Substitutions in a minibinder against an EthD domain-containing protein

The target is an EthD domain-containing protein from leotiomyceta.

Target sequence: MATKQRLLRFTILVKRNPAFSEEEFQSYWTNTHVPQVQDWLTRHGVLKYTQYHTPSSVRNQAKSIPGLAQATIAEWDGFVELLMPDMSCFDAAQKDPYYLQVVVPDEMKFADPANSQIIIGWEEVYIQDGKIVELQPGGNLVTA

Starting binder sequence: SGMSSAEEAEWIRQLRQLARLVKRFLRRQGAGPAEVMRRAYRFFKQYLSAEDLDRFMRILAGL

The predicted pose of the binder on its target:
Amino acid sequence: MATKQRLLRFTILVKRNPAFSEEEFQSYWTNTHVPQVQDWLTRHGVLKYTQYHTPSSVRNQAKSIPGLAQATIAEWDGFVELLMPDMSCFDAAQKDPYYLQVVVPDEMKFADPANSQIIIGWEEVYIQDGKIVELQPGGNLVTA
Amino acid sequence: SGMSSAEEAEWIRQLRQLARLVKRFLRRQGAGPAEVMRRAYRFFKQYLSAEDLDRFMRILAGL
Repeated sequence: MATKQRLLRFTILVKRNPAFSEEEFQSYWTNTHVPQVQDWLTRHGVLKYTQYHTPSSVRNQAKSIPGLAQATIAEWDGFVELLMPDMSCFDAAQKDPYYLQVVVPDEMKFADPANSQIIIGWEEVYIQDGKIVELQPGGNLVTA
Repeated sequence: SGMSSAEEAEWIRQLRQLARLVKRFLRRQGAGPAEVMRRAYRFFKQYLSAEDLDRFMRILAGL
């Protein structure tokens, strides 16, 4: 049997630049930032790039659910999730002059990196597109 | 570490170009010189090593 490998899930927790409203942040992140980073991430081996938009209005919906009364809802403006073979992809992306000359200055406009946090792990998939993915021994790893 | 003279010169050119972009952006936002320095430091300490940050901030101050 072929050996499965865990793909690296790299998550960045994001706070908006305080000068932006939540709506300005969401719009800029989607419409201005995405077009500047897609090709750069792709050429450095990133397999999946996902933005999670988590404005206060959405977080407040969770507060009205009785089953979540004991939970603390994390107050981030969004999450970036990257799926990649390993950290060498991220290292290579950061060494590309495009990162410092285009990506980082653009992030300065809409984000506040001083409060950013990172989560690193792998993903396992048990429901996809509303369908059960049956459990396999050792977990349902995402592979390249 | 271990960069050639040509690689180091290119790195300094990249930092200078970045400093110009940052200054232009912050000045359009109404920031004065001291505020430009404070905002750039706060932001770029998350992206640059201590050595490169110091070099970047010196470049920025000279613009």

All structures here are computed models of the binder with its target, so every binding outcome is a prediction rather than a measurement.

Variant 1 is W11→V + R42→N, in the binder's first and second helices. The starting binder, which is the first working design, has no reliably modeled position on the target, so its contacts are unknown. If only variants that improve binding are worth making, does this one qualify?

Prediction: It doesn't; computed binding goes down. The placement stays uncertain, and the loss cannot be assigned to either substitution.

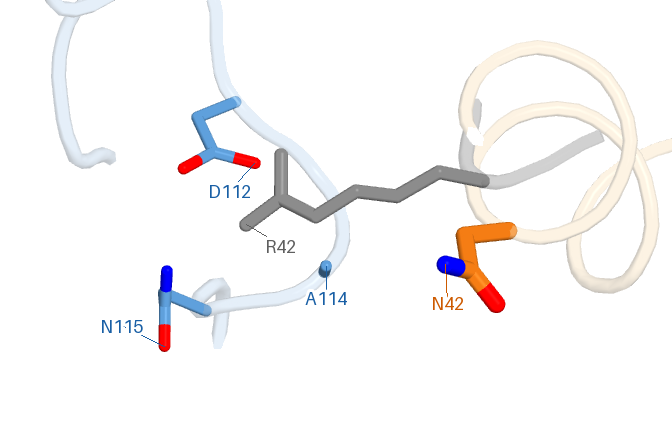
R42→N near target D112, A114 and N115, with the old side chain in gray, the new one in orange and target residues in blue. Dashes in these pictures mark polar contacts in a single prediction; only those that persist from model to model count as bonds in the text.

Variant 2, Q14→A, trims a first-helix glutamine with no known partners to a methyl side chain. Is binding gained or reduced?

Prediction: Reduced, according to the model. Alanine generally suits helices, but there is no dependable pose to explain this result.

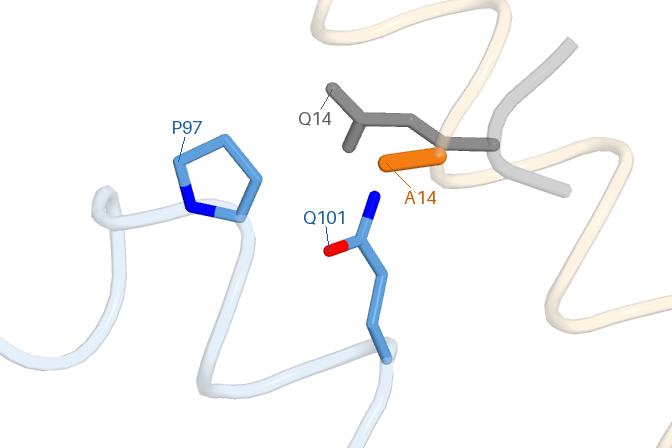
Q14→A beside target P97 and Q101.

Variant 3, F43→I, exchanges a second-helix aromatic ring, its contacts also unknown, for a branched aliphatic side chain. Is it expected to increase affinity for the target?

Prediction: No; a decrease is expected. The complex remains too uncertain to suggest why.

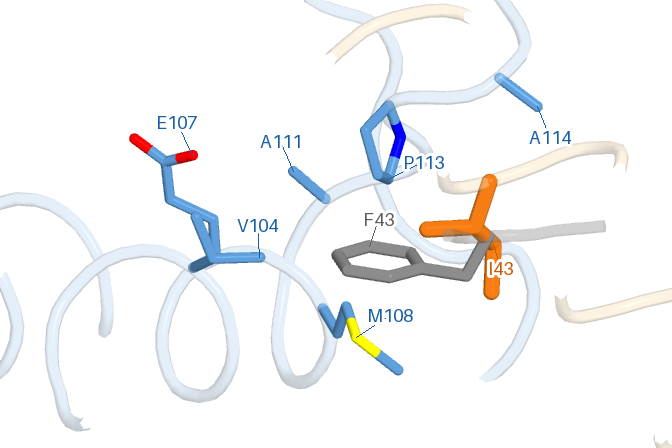
F43→I with target V104, E107, M108, A111, P113 and A114.

Variant 4, Q46→L, makes a polar second-helix position hydrophobic. Would it hurt the binder's grip on the target?

Prediction: No, modeled binding should hold about steady. Neither residue can be assigned contacts, and the glutamine stays.

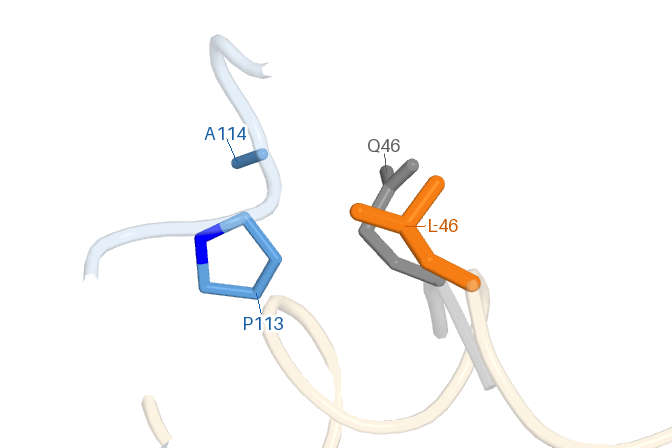
Q46→L next to target P113 and A114.

Variant 5, A50→P, restricts the backbone in the binder's third helix. On a budget reserved for better binders, does it qualify?

Prediction: It doesn't; computed binding is essentially flat. Proline is often tolerated near the start of a helix, which may apply here, but the binder still has no settled placement.

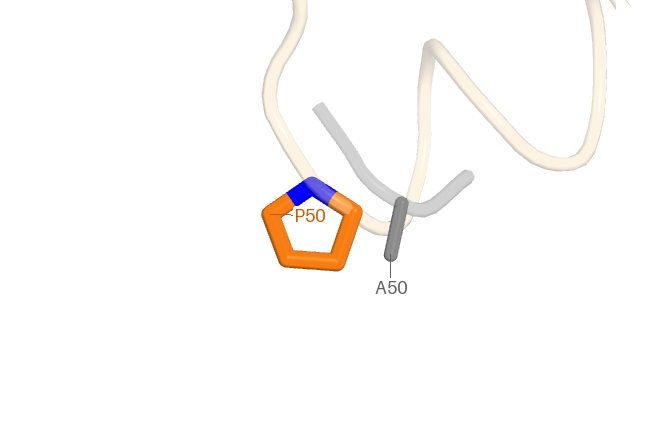
A50→P, with no target residue close enough to be drawn.

Variant 6, Q14→Y, puts a large aromatic side chain in place of the first-helix glutamine. Does binding rise or fall?

Prediction: It is expected to fall. No trustworthy contacts are available to account for the drop.

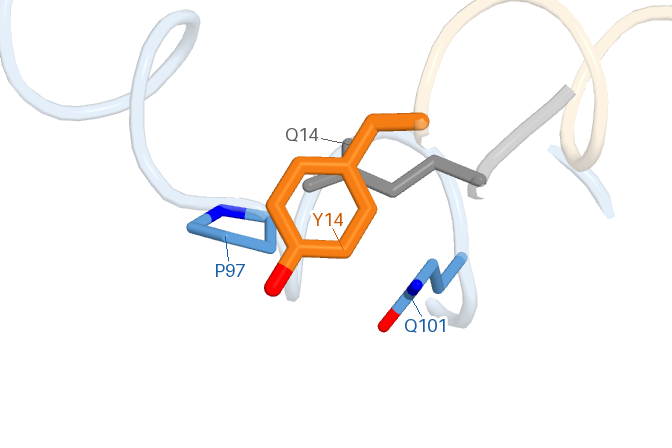
Q14→Y beside target P97 and Q101.

Variant 7, Q14→S, tries a small polar residue at the same site. Should affinity increase?

Prediction: No; a decrease is expected, and the pose is again unresolved. Small and large replacements have both lost ground, so size alone seems an unlikely cause.

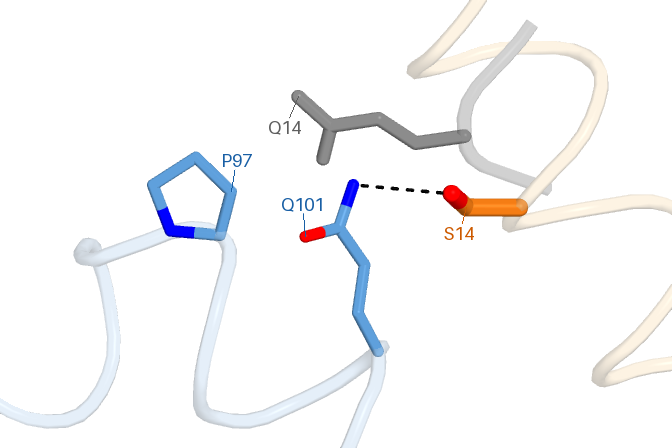
Q14→S beside target P97 and Q101.

Variant 8, R42→D + Y47→F, reverses a charge and removes a hydroxyl in the second helix. Would the pair loosen the binder's hold?

Prediction: Yes, it would weaken modeled binding. The two effects cannot be separated, and the geometry is unreliable. The starting sequence remains the working design.

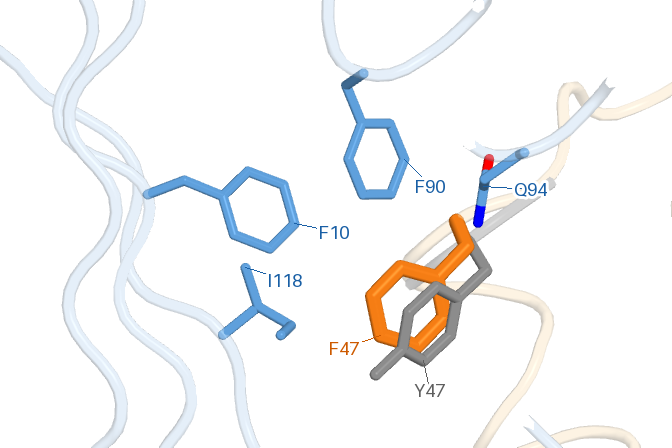
Y47→F, with the old binder laid onto the new pose, near target F10, F90, Q94 and I118.

Variant 9, L21→F, replaces a first-helix leucine of undetermined contacts with an aromatic ring. If only improvements earn a place, does it earn one?

Prediction: It does; computed binding goes up by a large margin. The binder now takes a well-defined position, with its F21 against target P105 and K109. A broad ring probably covers the proline and the hydrocarbon part of the lysine better than leucine can. L21→F enters the working design.

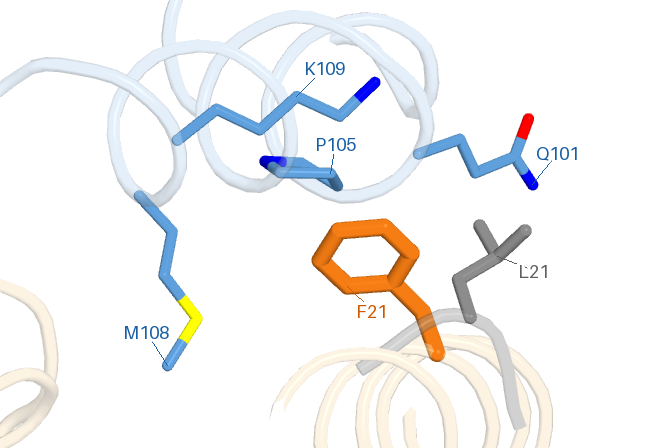
L21→F among target Q101, P105, M108 and K109.

Variant 10, F25→G, removes a first-helix ring that rests on target M108 and K109. Is binding gained or reduced?

Prediction: Greatly reduced in the model, and the binder no longer docks in a reliable way. Glycine offers no side chain for packing and tends to destabilize helices, and either effect could contribute. The binder keeps F25.

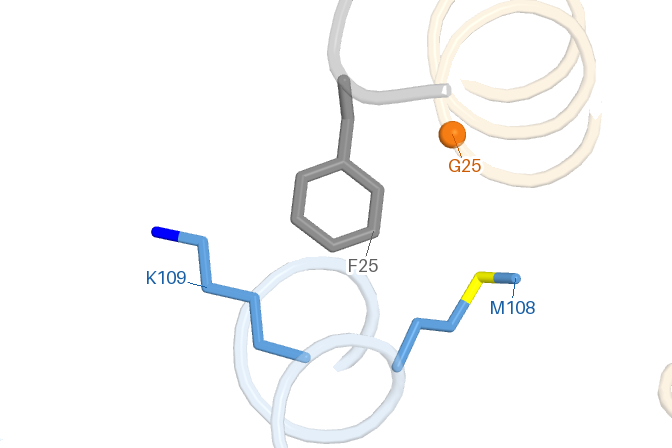
F25→G beside target M108 and K109.

Variant 11, Q46→F, replaces the second-helix glutamine that now lies against P113 and A114 in a target loop. Is it expected to raise affinity?

Prediction: Yes, an increase is expected. The new ring touches target P113 but not A114. Aromatic faces pack well on proline, which may explain the gain. Leucine made little difference here, but it was tried before the binder had a defined pose, so the comparison is loose. Q46→F is carried forward.

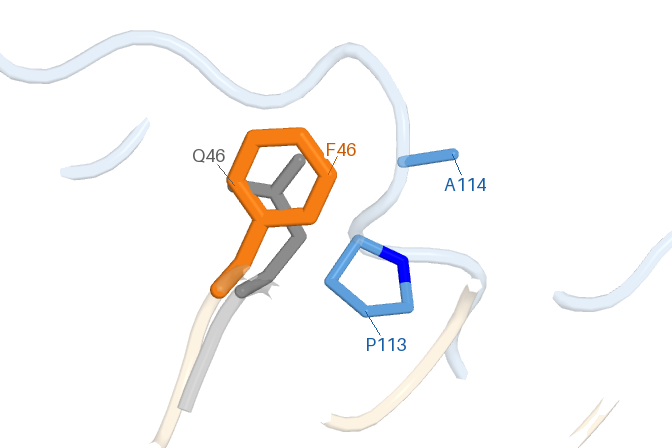
Q46→F next to target P113 and A114.

Variant 12, F43→V, shrinks a second-helix residue that contacts target E107, M108 and P113. Would it hurt the binder's grip?

Prediction: No, modeled binding should stay about level. Valine still meets target M108 and P113 but not E107. Binder R42 trades a salt bridge with target D112 for a hydrogen bond to target N115, and binder L26 leaves target M108. The ring appears dispensable, but with no clear gain the working design is unchanged.

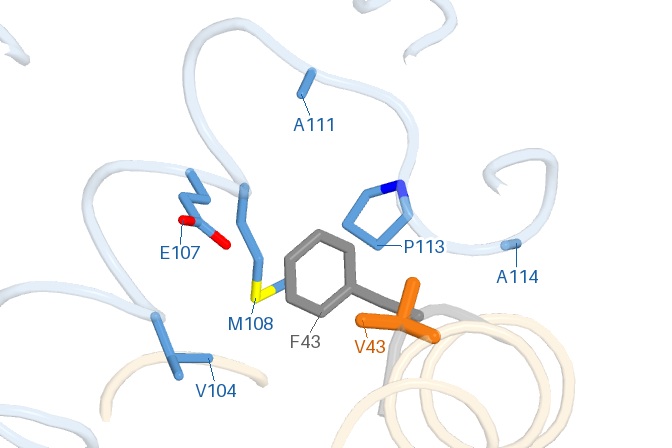
F43→V with target V104, E107, M108, A111, P113 and A114.

Variant 13 is Q14→A + F43→I. In the working design, Q14 touches target P97, while F43 touches target E107, M108 and P113. With room only for variants that bind better, does this pair qualify?

Prediction: It qualifies; computed binding goes up. Binder A14 sits against target L100, and binder I43 against target M108 and P113. The binder's E10 and W11 both reach target P97, and W11 also meets target K95. Binder L26 loses target M108, and binder R42 loses its salt bridge to target D112.

The small alanine may let the first helix settle closer, although neither substitution can take the credit alone. Each was unfavorable by itself in the starting binder, so their value seems to depend on each other or on the rings added since. Both join the working design.

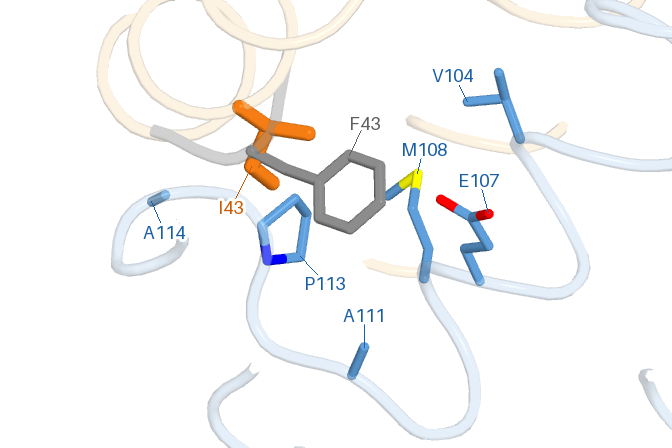
F43→I, from the paired substitution, with target V104, E107, M108, A111, P113 and A114.

Variant 14 is F44→M + Y47→W, both in the second helix. Binder F44 contacts target V104 and M108. Binder Y47 lies against target Y99, V104, E107 and P113, with a hydrogen bond to E107 and a backbone hydrogen bond to Y99. Is binding gained or reduced?

Prediction: Neither; it is expected to be about the same. Tryptophan preserves the tyrosine's interactions and adds target M108, while methionine keeps M108 but not V104. Binder F25 loses target K109, and binder I43 loses target P113. Gains and losses may cancel, and the pair is not kept.

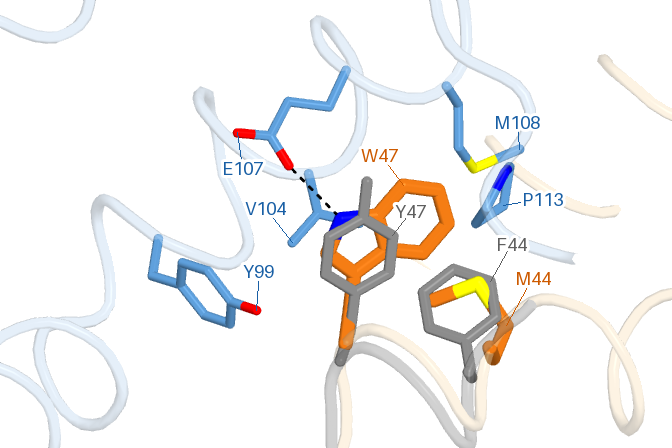
F44→M + Y47→W among target Y99, V104, E107, M108 and P113.

Variant 15, F21→L, restores leucine where the first-helix ring now spans target P105, M108 and K109. Is affinity expected to increase?

Prediction: No; a decrease is expected. Leucine reaches only target P105, and binder F25 slips off target K109, though binder L18 picks up target V104. This supports the inference that the site benefits from a ring's breadth. The binder keeps F21.

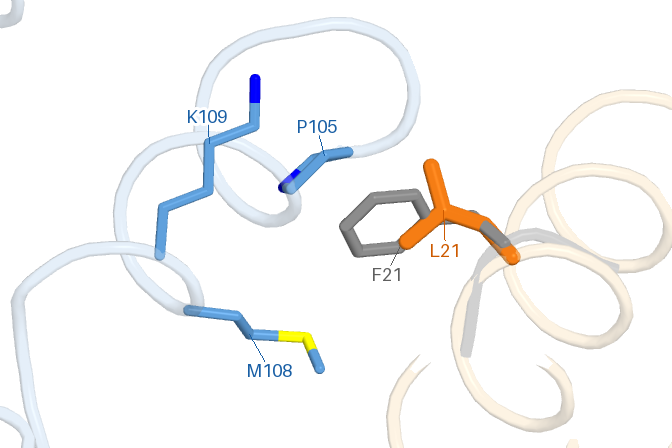
F21→L beside target P105, M108 and K109.

Variant 16, F44→K, puts a charged side chain where the second-helix ring meets target V104 and M108. Would it weaken the binder's hold?

Prediction: Yes, modeled binding weakens sharply. Lysine only grazes those residues. Binder F46 loses target P113, and binder Y47 no longer packs against target E107, although binder A14 and L18 gain target Q101 and V104, respectively. The likely cost is a charge in hydrophobic surroundings, and the substitution is dropped.

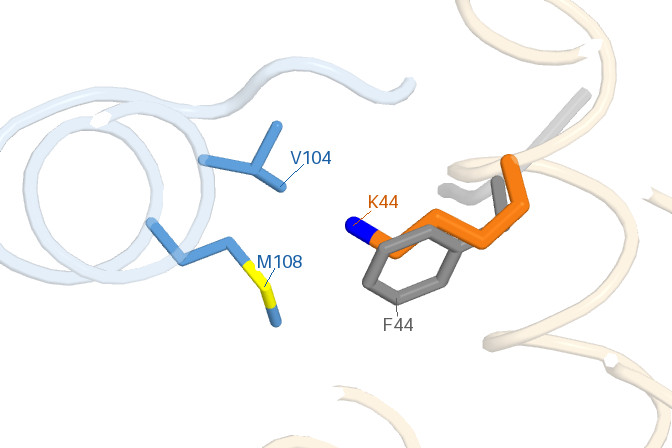
F44→K near target V104 and M108.

Variant 17, F44→L, replaces that same ring on target V104 and M108 with a smaller aliphatic side chain. If the budget covers only improved binding, does it qualify?

Prediction: It qualifies; computed binding goes up. Leucine merely brushes target V104, while binder L18 gains contact with that residue. The contacts do not fully explain the gain, since lysine also made little contact and also brought L18 onto V104. Leucine may allow the helices to settle while keeping the site nonpolar. F44→L is kept.

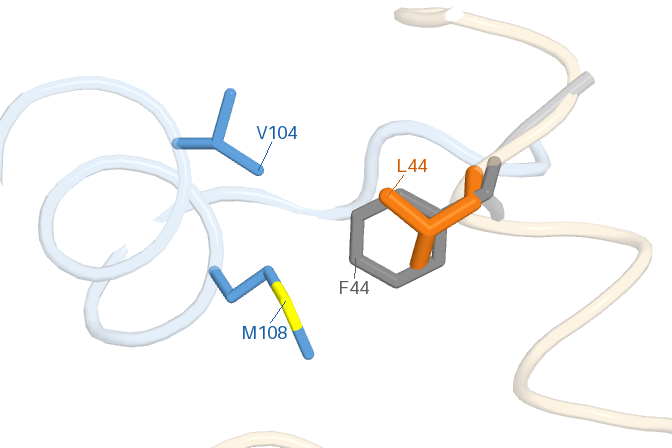
F44→L near target V104 and M108.

The best design overall carries Q14→A + L21→F + F43→I + F44→L + Q46→F. It is predicted to bind far better than the starting binder, through a confidently modeled interface.

Final binder sequence: SGMSSAEEAEWIRALRQLARFVKRFLRRQGAGPAEVMRRAYRILKFYLSAEDLDRFMRILAGL

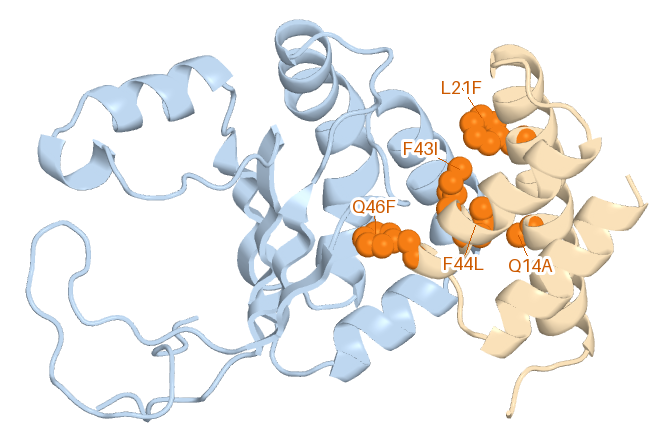
The whole final complex, with the target in pale blue, the binder in pale orange and side chains that differ from the start as orange spheres.

The predictions favor a mostly hydrophobic face, built from two binder helices, that covers the target's helical surface from K95 to K109 and the loop around P113. On the first helix, they favor phenylalanine at 21, over target P105, M108 and K109, and at 25, over M108 and K109. Binder W11, A14, L15 and L18 gather around target L100, while binder E10 meets target P97 and binder V22 meets target M108. Alanine at 14 is favored only as tested together with isoleucine at 43, once F21 and F46 are present.

On the second helix, the predictions favor nonpolar residues at 43 and 44, where rings are not required, and a ring at 46, which in the final model contacts target I12, P113, S116, Q117 and I118. Binder Y47 adds aromatic packing and hydrogen bonds to target Y99 and E107. The models argue most strongly against glycine at 25 and lysine at 44, and also against giving up the ring at 21.